Interviewer: The starting minibinder is: MKSKREKIYERAKEIFDKYADLIREGKEDEVLELILKNEDESAFFKEAGISPESVFKLIKALPGGEDIELIEDIFFIVFNRAR

Its target, a DUF2017 domain-containing protein, is: MNYEIVEMDPYSGSEAKVYSIIPEGEEETLFEKFVDENIVSYKEEIKDILKRLKQIGHTTGARESFFKHEGDNEFVRKYGKYVWALYDDEERKLRLYCLRFANVAIILGGGGYKDKSVIKWQDDEKLSEEARKIMAYAESIIKQLDDGDLYWSNNGTELEGNLKNYDNE

Here is the predicted structure of the unmutated complex.
Amino acid sequence: MNYEIVEMDPYSGSEAKVYSIIPEGEEETLFEKFVDENIVSYKEEIKDILKRLKQIGHTTGARESFFKHEGDNEFVRKYGKYVWALYDDEERKLRLYCLRFANVAIILGGGGYKDKSVIKWQDDEKLSEEARKIMAYAESIIKQLDDGDLYWSNNGTELEGNLKNYDNE
Amino acid sequence: MKSKREKIYERAKEIFDKYADLIREGKEDEVLELILKNEDESAFFKEAGISPESVFKLIKALPGGEDIELIEDIFFIVFNRAR
Repeated sequence: MNYEIVEMDPYSGSEAKVYSIIPEGEEETLFEKFVDENIVSYKEEIKDILKRLKQIGHTTGARESFFKHEGDNEFVRKYGKYVWALYDDEERKLRLYCLRFANVAIILGGGGYKDKSVIKWQDDEKLSEEARKIMAYAESIIKQLDDGDLYWSNNGTELEGNLKNYDNE
Repeated sequence: MKSKREKIYERAKEIFDKYADLIREGKEDEVLELILKNEDESAFFKEAGISPESVFKLIKALPGGEDIELIEDIFFIVFNRAR
């Protein structure tokens, strides 16, 4: 799968670095698409998420308490231990799937609205689509980290190396 | 020395701040027209690979002026994909 990992410079700070993904053939990051899809209907919830991202990068780091862990079966656990969901503070109406690396880095995927009648993301078509998408990116990204094509900086806080993952490069 | 991305964000901030009062007044269509007529600003968007029309289309969908901080955040989210 071909993609580029890009840093979200306004949200990245001394406590954590924040990234997202541009899939091949697309112009938007997965995060921008998530915002575009939800900003009109869930304006206050989006504001909560943006505020939390600034807080994560500049003040607190990516504290586990800000997220819900979403990947917990055995095969998925090699990659799924990194798959989490950020949610708004309003009434937890939105789920933003991401990869979380300790408290020091997150890679934002997409997400959507979670109706209160939906118990698991597997029971919602949009959430299932976005969760499976971020898990597929997790597989690719974790394999590159294992192979050394991607790596953490000397201080362990920045992602370096093959950020542009295209097969013929 | 500043990276290319740092320079892009700094220039985008300058442009946003230049037009912030008009954005607060709900005059996003006027701002778009002004940017497109400004040779330096339109060249900046083109070089960054960012369509001014696409940026302001999303901003126009929101109530102008009441939430300038959110409008600014949306403006910068688009520039995260700049090359």

How does the binder sit?

Designer: Its fifth helix supplies most of the interface. Leu70, Ile74 and Ile77 cover a patch including target Phe31, Val35 and Ile39, flanked by salt bridges. The first and fourth helices and a loop add contacts around it. All structures and binding outcomes here are predictions, with no experimental measurements behind them.

Interviewer: The first round tries Tyr9Phe with Ile77Ala. What happens?

Designer: The pair is predicted to bind far worse, so the start remains the reference, the best design so far. Tyr9 lies against target Asp9 and Pro10, and Ile77 against target Phe31, Glu32 and Val35. Alanine may leave a hollow, but the variant has no reliable pose, and either substitution could be responsible.

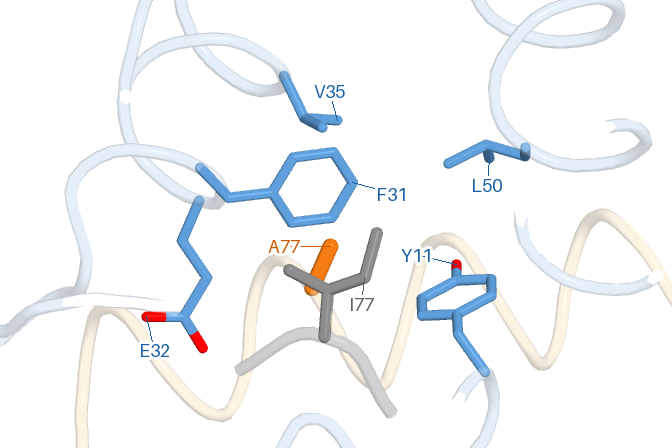
Ile77Ala near target Phe31, Glu32 and Val35, with the old side chain gray, the new one orange and target residues blue. Dashes in these pictures mark polar contacts in a single prediction; the text follows the consensus of the predictions, so the two can differ.

Interviewer: And Asn80Ser?

Designer: Predicted affinity increases greatly, making this the reference. Both side chains touch target Met8 from the fifth helix, while nearby Ile77 trades target Val35 for target Tyr11. The smaller serine may let the helix settle more comfortably.

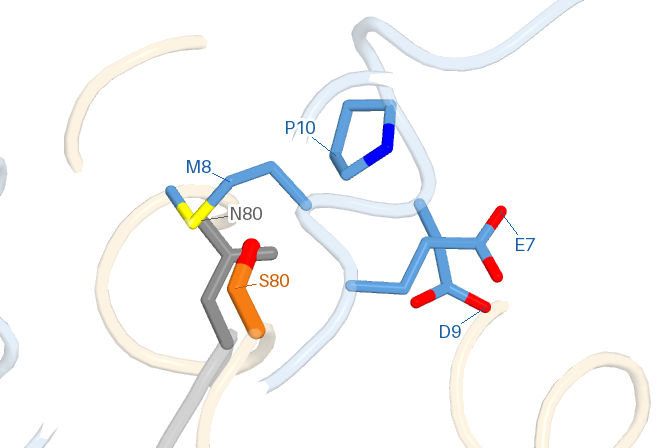
Asn80Ser beside target Met8.

Interviewer: What about Arg5Tyr in the first helix?

Designer: It is computed to be unfavorable. Arginine forms a salt bridge with target Asp9, which tyrosine only grazes, so losing the positive charge is the likely cost.

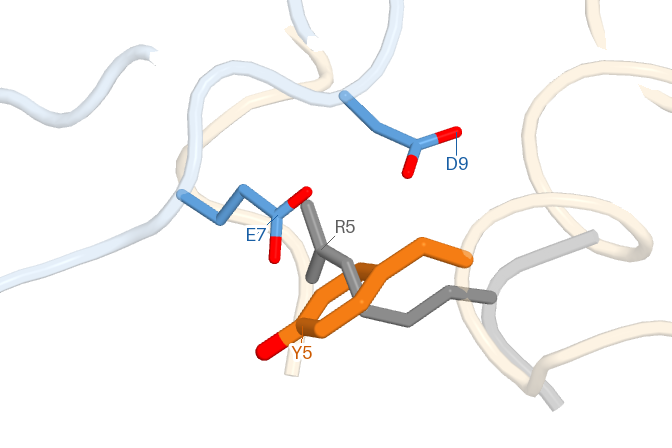
Arg5Tyr near target Glu7 and Asp9.

Interviewer: Leu70Tyr with Ser80Tyr?

Designer: Predicted affinity decreases sharply. In the reference, Leu70 rests against target Ile39, Lys43 and Lys47, and Ser80 against target Met8. Bulky rings may crowd either site, though no dependable pose shows this.

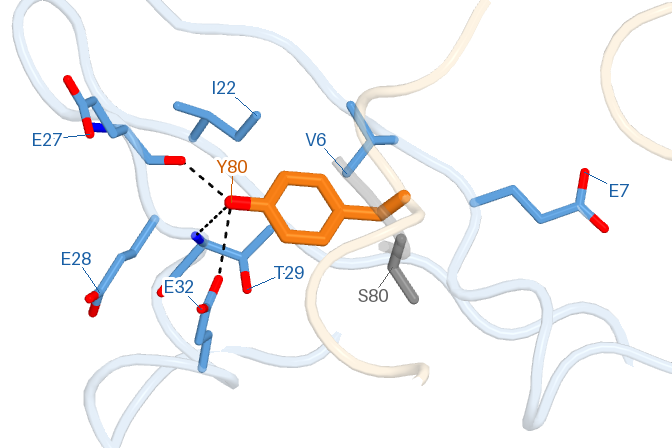
Ser80Tyr with target Val6, Ile22 and Glu27.

Interviewer: How do Asp73Thr and Phe76Tyr fare?

Designer: Together they are predicted to bind much worse. Asp73 touches target Leu50 and pairs with target Lys54; threonine loses the bridge and most of that packing. Either ring at position 76 only brushes target Pro10. That points toward the lost aspartate without isolating it.

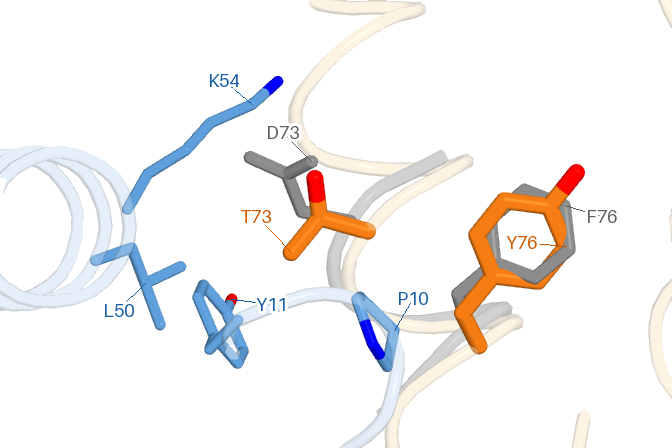
Asp73Thr and Phe76Tyr near target Pro10, Leu50 and Lys54.

Interviewer: Leu58Tyr with Asp67Met?

Designer: This round is computed to be strongly unfavorable. Leu58, in the fourth helix, touches target Asp36, and the loop residue Asp67 pairs with target Lys47. Methionine cannot make that salt bridge, but the variant's placement is too uncertain to establish a cause.

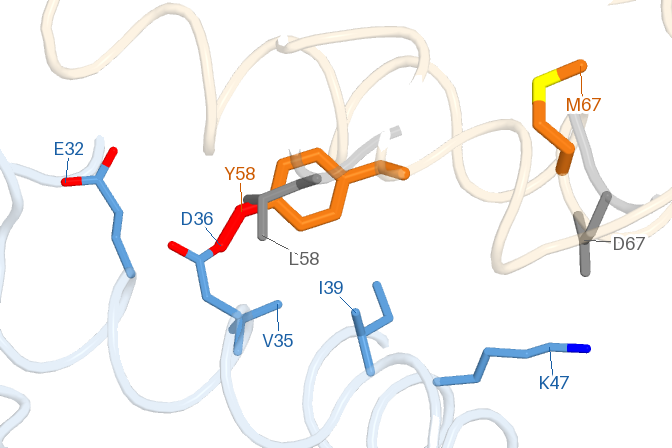
Leu58Tyr and Asp67Met near target Asp36 and Lys47.

Interviewer: Arg5Lys with Glu66Asp?

Designer: Predicted affinity is about the same, so neither is kept. Lysine preserves the bridge to target Asp9 and adds a hydrogen bond to the backbone of target Glu7. Shortening Glu66 loses only a glancing contact with target Lys43.

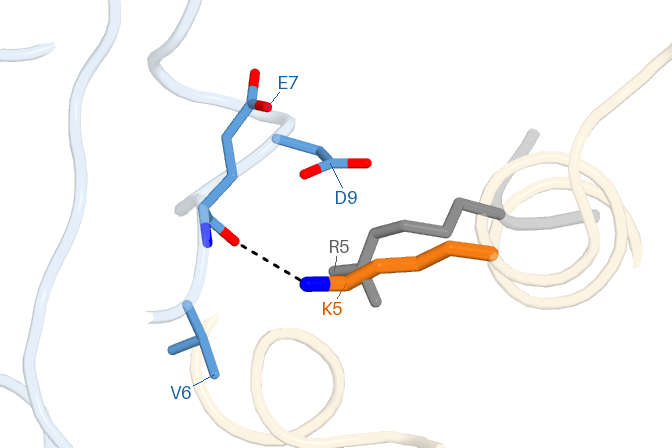
Arg5Lys near target Glu7 and Asp9.

Interviewer: Lys57Asn with Arg81Lys?

Designer: That variant is predicted to bind far worse. Lys81 still bridges to target Glu32 but loses arginine's hydrogen bond to the backbone of target Glu27. Asn57 gives up faint contacts with target Glu28 and Asp36, and a positive charge near those acids. Either loss could matter.

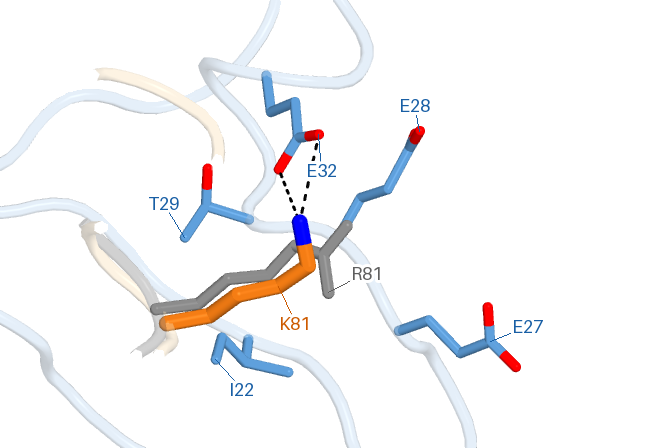
Arg81Lys near target Glu27 and Glu32.

Interviewer: Leu58Lys with Val78Ile?

Designer: The pair is computed to be favorable and joins Ser80 in the reference. Where leucine merely touches target Asp36, Lys58 forms salt bridges with target Glu28, Glu32 and Asp36. Position 78 skims target Glu32 either way. Charge matching is the likelier explanation, although the substitutions are not separated.

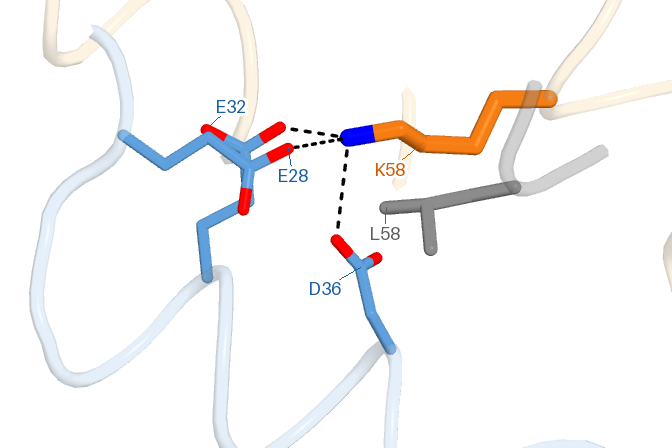
Leu58Lys among target Glu28, Glu32 and Asp36.

Interviewer: Leu70Tyr with Ser80Asn?

Designer: Predicted affinity decreases steeply. No trustworthy pose shows what becomes of Leu70's contacts with target Ile39 and Lys43, or Ser80's with target Met8. Asparagine reverses an earlier gain, so tyrosine's share is unclear.

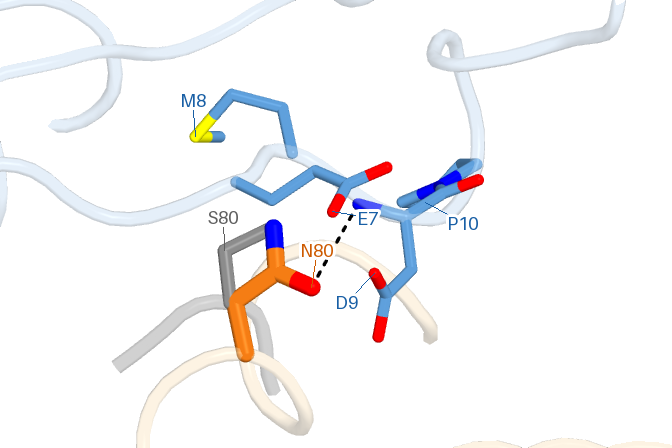
Ser80Asn beside target Met8.

Interviewer: Arg5Lys again, now with Asp40Glu?

Designer: There is little predicted change, and the reference stays. Lysine keeps the hydrogen bond to target Glu7's backbone and touches target Asp9, though without the salt bridge. Position 40, in the third helix, makes no lasting contact in either form.

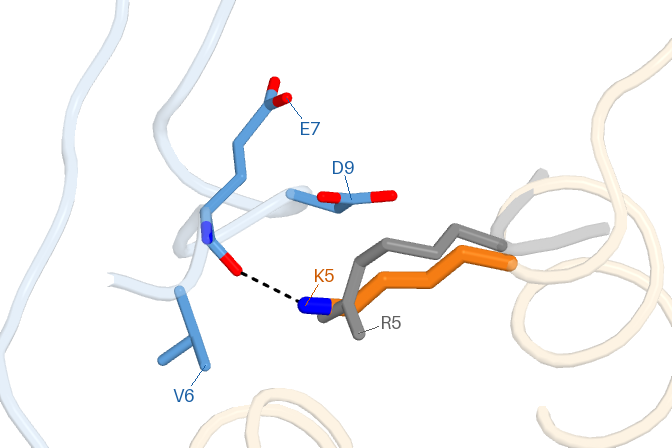
Arg5Lys with target Val6, Glu7 and Asp9.

Interviewer: Ala61Lys with Ile74Phe?

Designer: This is predicted to bind better and becomes the reference. Alanine hardly reaches target Val40; lysine lies against it and engages target Asp36 through a salt bridge and a backbone hydrogen bond. Ile74 only grazes target Val35, whereas phenylalanine spreads over target Val35, Asp36 and Ile39. Both plausibly help by reaching across unfilled space.

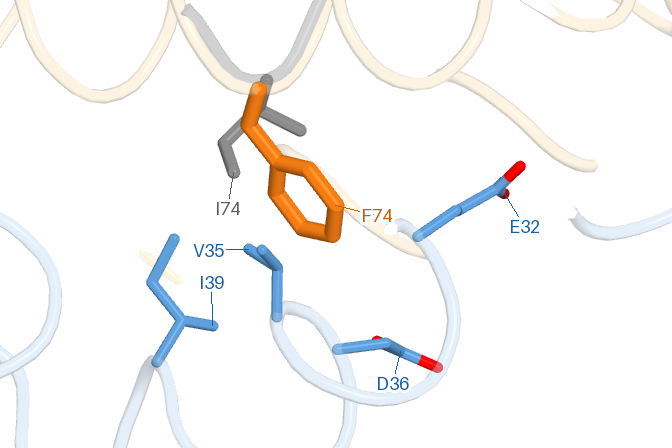
Ile74Phe near target Val35, Asp36 and Ile39.

Interviewer: What does Leu62Lys do in the loop?

Designer: It is computed to be highly unfavorable. Lysine gains a bridge to target Asp36 but abandons leucine's packing against target Ile39, and neighboring Lys61 loses its backbone hydrogen bond. With lysines already nearby, another charge seems worth less than the hydrophobic contact.

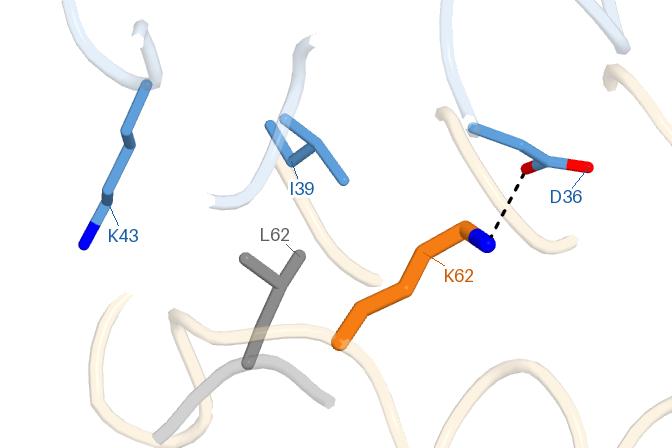
Leu62Lys near target Asp36 and Ile39.

Interviewer: Tyr9Arg with Arg81Tyr?

Designer: Predicted affinity decreases greatly. Arg9 swaps ring packing against target Asp9 and Pro10 for a bridge to that aspartate. Tyr81 reaches target Val6, Ile22 and Thr29 and hydrogen-bonds to target Glu32, but forfeits arginine's bridges to target Glu27 and Glu32. The new contacts apparently fail to compensate.

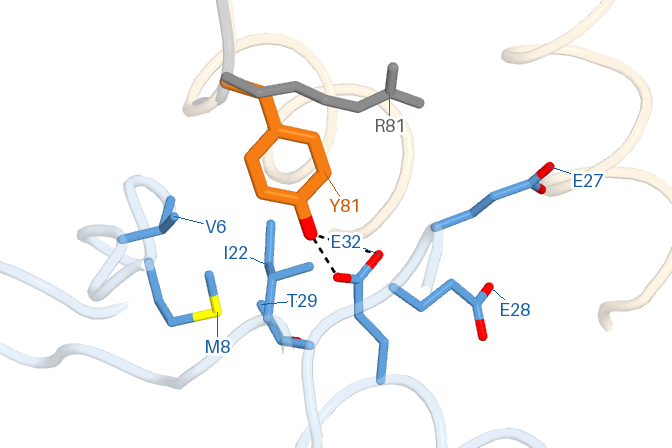
Arg81Tyr near target Val6, Ile22 and Glu32, with the old binder laid onto the new pose.

Interviewer: Phe74Tyr on its own?

Designer: It is predicted to bind about equally well, so phenylalanine stays. The ring still covers target Val35 and Ile39, and tyrosine hydrogen-bonds to target Asp36. Meanwhile Lys61 loses its hold on target Asp36 and Val40, perhaps cancelling the gain.

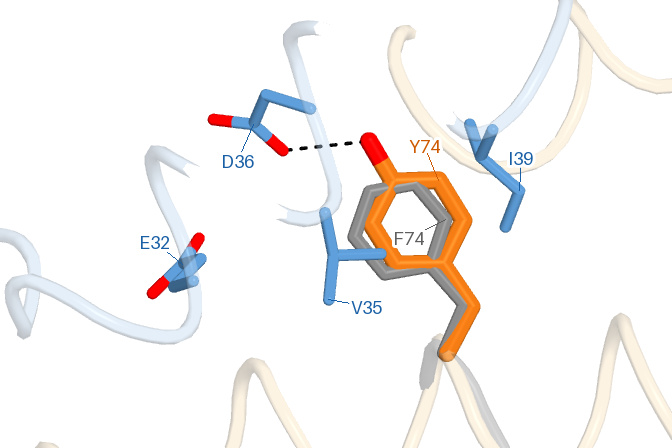
Phe74Tyr near target Val35, Asp36 and Ile39.

Interviewer: Lys61Tyr with Glu66Met?

Designer: The combination is predicted to bind much worse. Tyr61 keeps none of lysine's contacts with target Asp36 and Val40, and Phe74 loses target Ile39. Met66 sits closer against target Lys43 than glutamate does, but removes a complementary charge, so both may contribute.

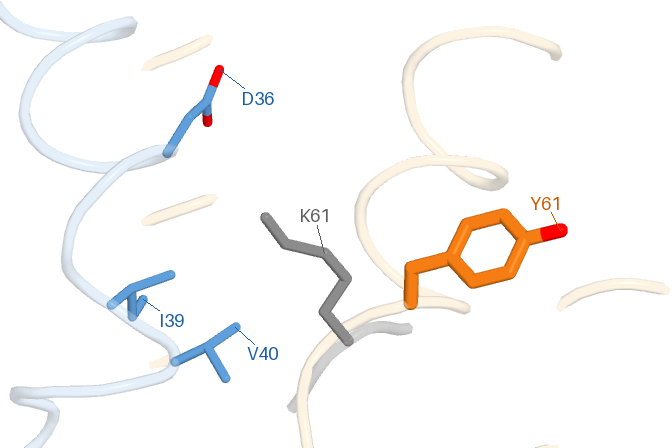
Lys61Tyr near target Asp36, Ile39 and Val40.

Interviewer: Which design ranks highest overall?

Designer: The one carrying Leu58Lys, Ala61Lys, Ile74Phe, Val78Ile and Asn80Ser, which is predicted to bind far better than the start, with a confidently modelled interface.

Its sequence is: MKSKREKIYERAKEIFDKYADLIREGKEDEVLELILKNEDESAFFKEAGISPESVFKKIKKLPGGEDIELIEDFFFIIFSRAR

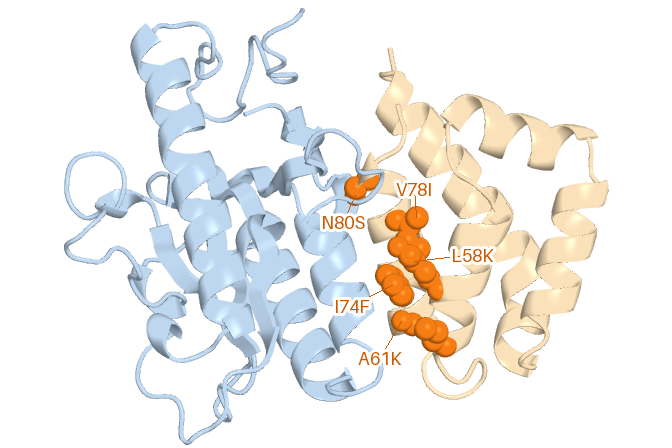
The final complex, with the target pale blue, the binder pale orange and side chains that differ from the start as orange spheres.

Interviewer: What does this target want from a binder?

Designer: The predictions favor a hydrophobic center with matched charges around it. Leu62, Leu70, Ile77 and phenylalanine or tyrosine at position 74 cover target Phe31, Val35, Ile39 and Leu50. Tyr9 lies against target Pro10, and a small serine suits position 80 beside target Met8.

Lys58, Lys61 and Arg81 face the acidic stretch from target Glu27 to Asp36, while arginine or lysine at position 5 meets target Glu7 and Asp9. The target's Lys43, Lys47 and Lys54 call for acids, supplied by binder Asp67 and Asp73.

The predictions discourage removing those charges or trading hydrophobic packing at position 62 for another salt bridge. They also caution against tyrosine at binder positions 70 and 80 and alanine at 77, although that evidence comes only from paired substitutions.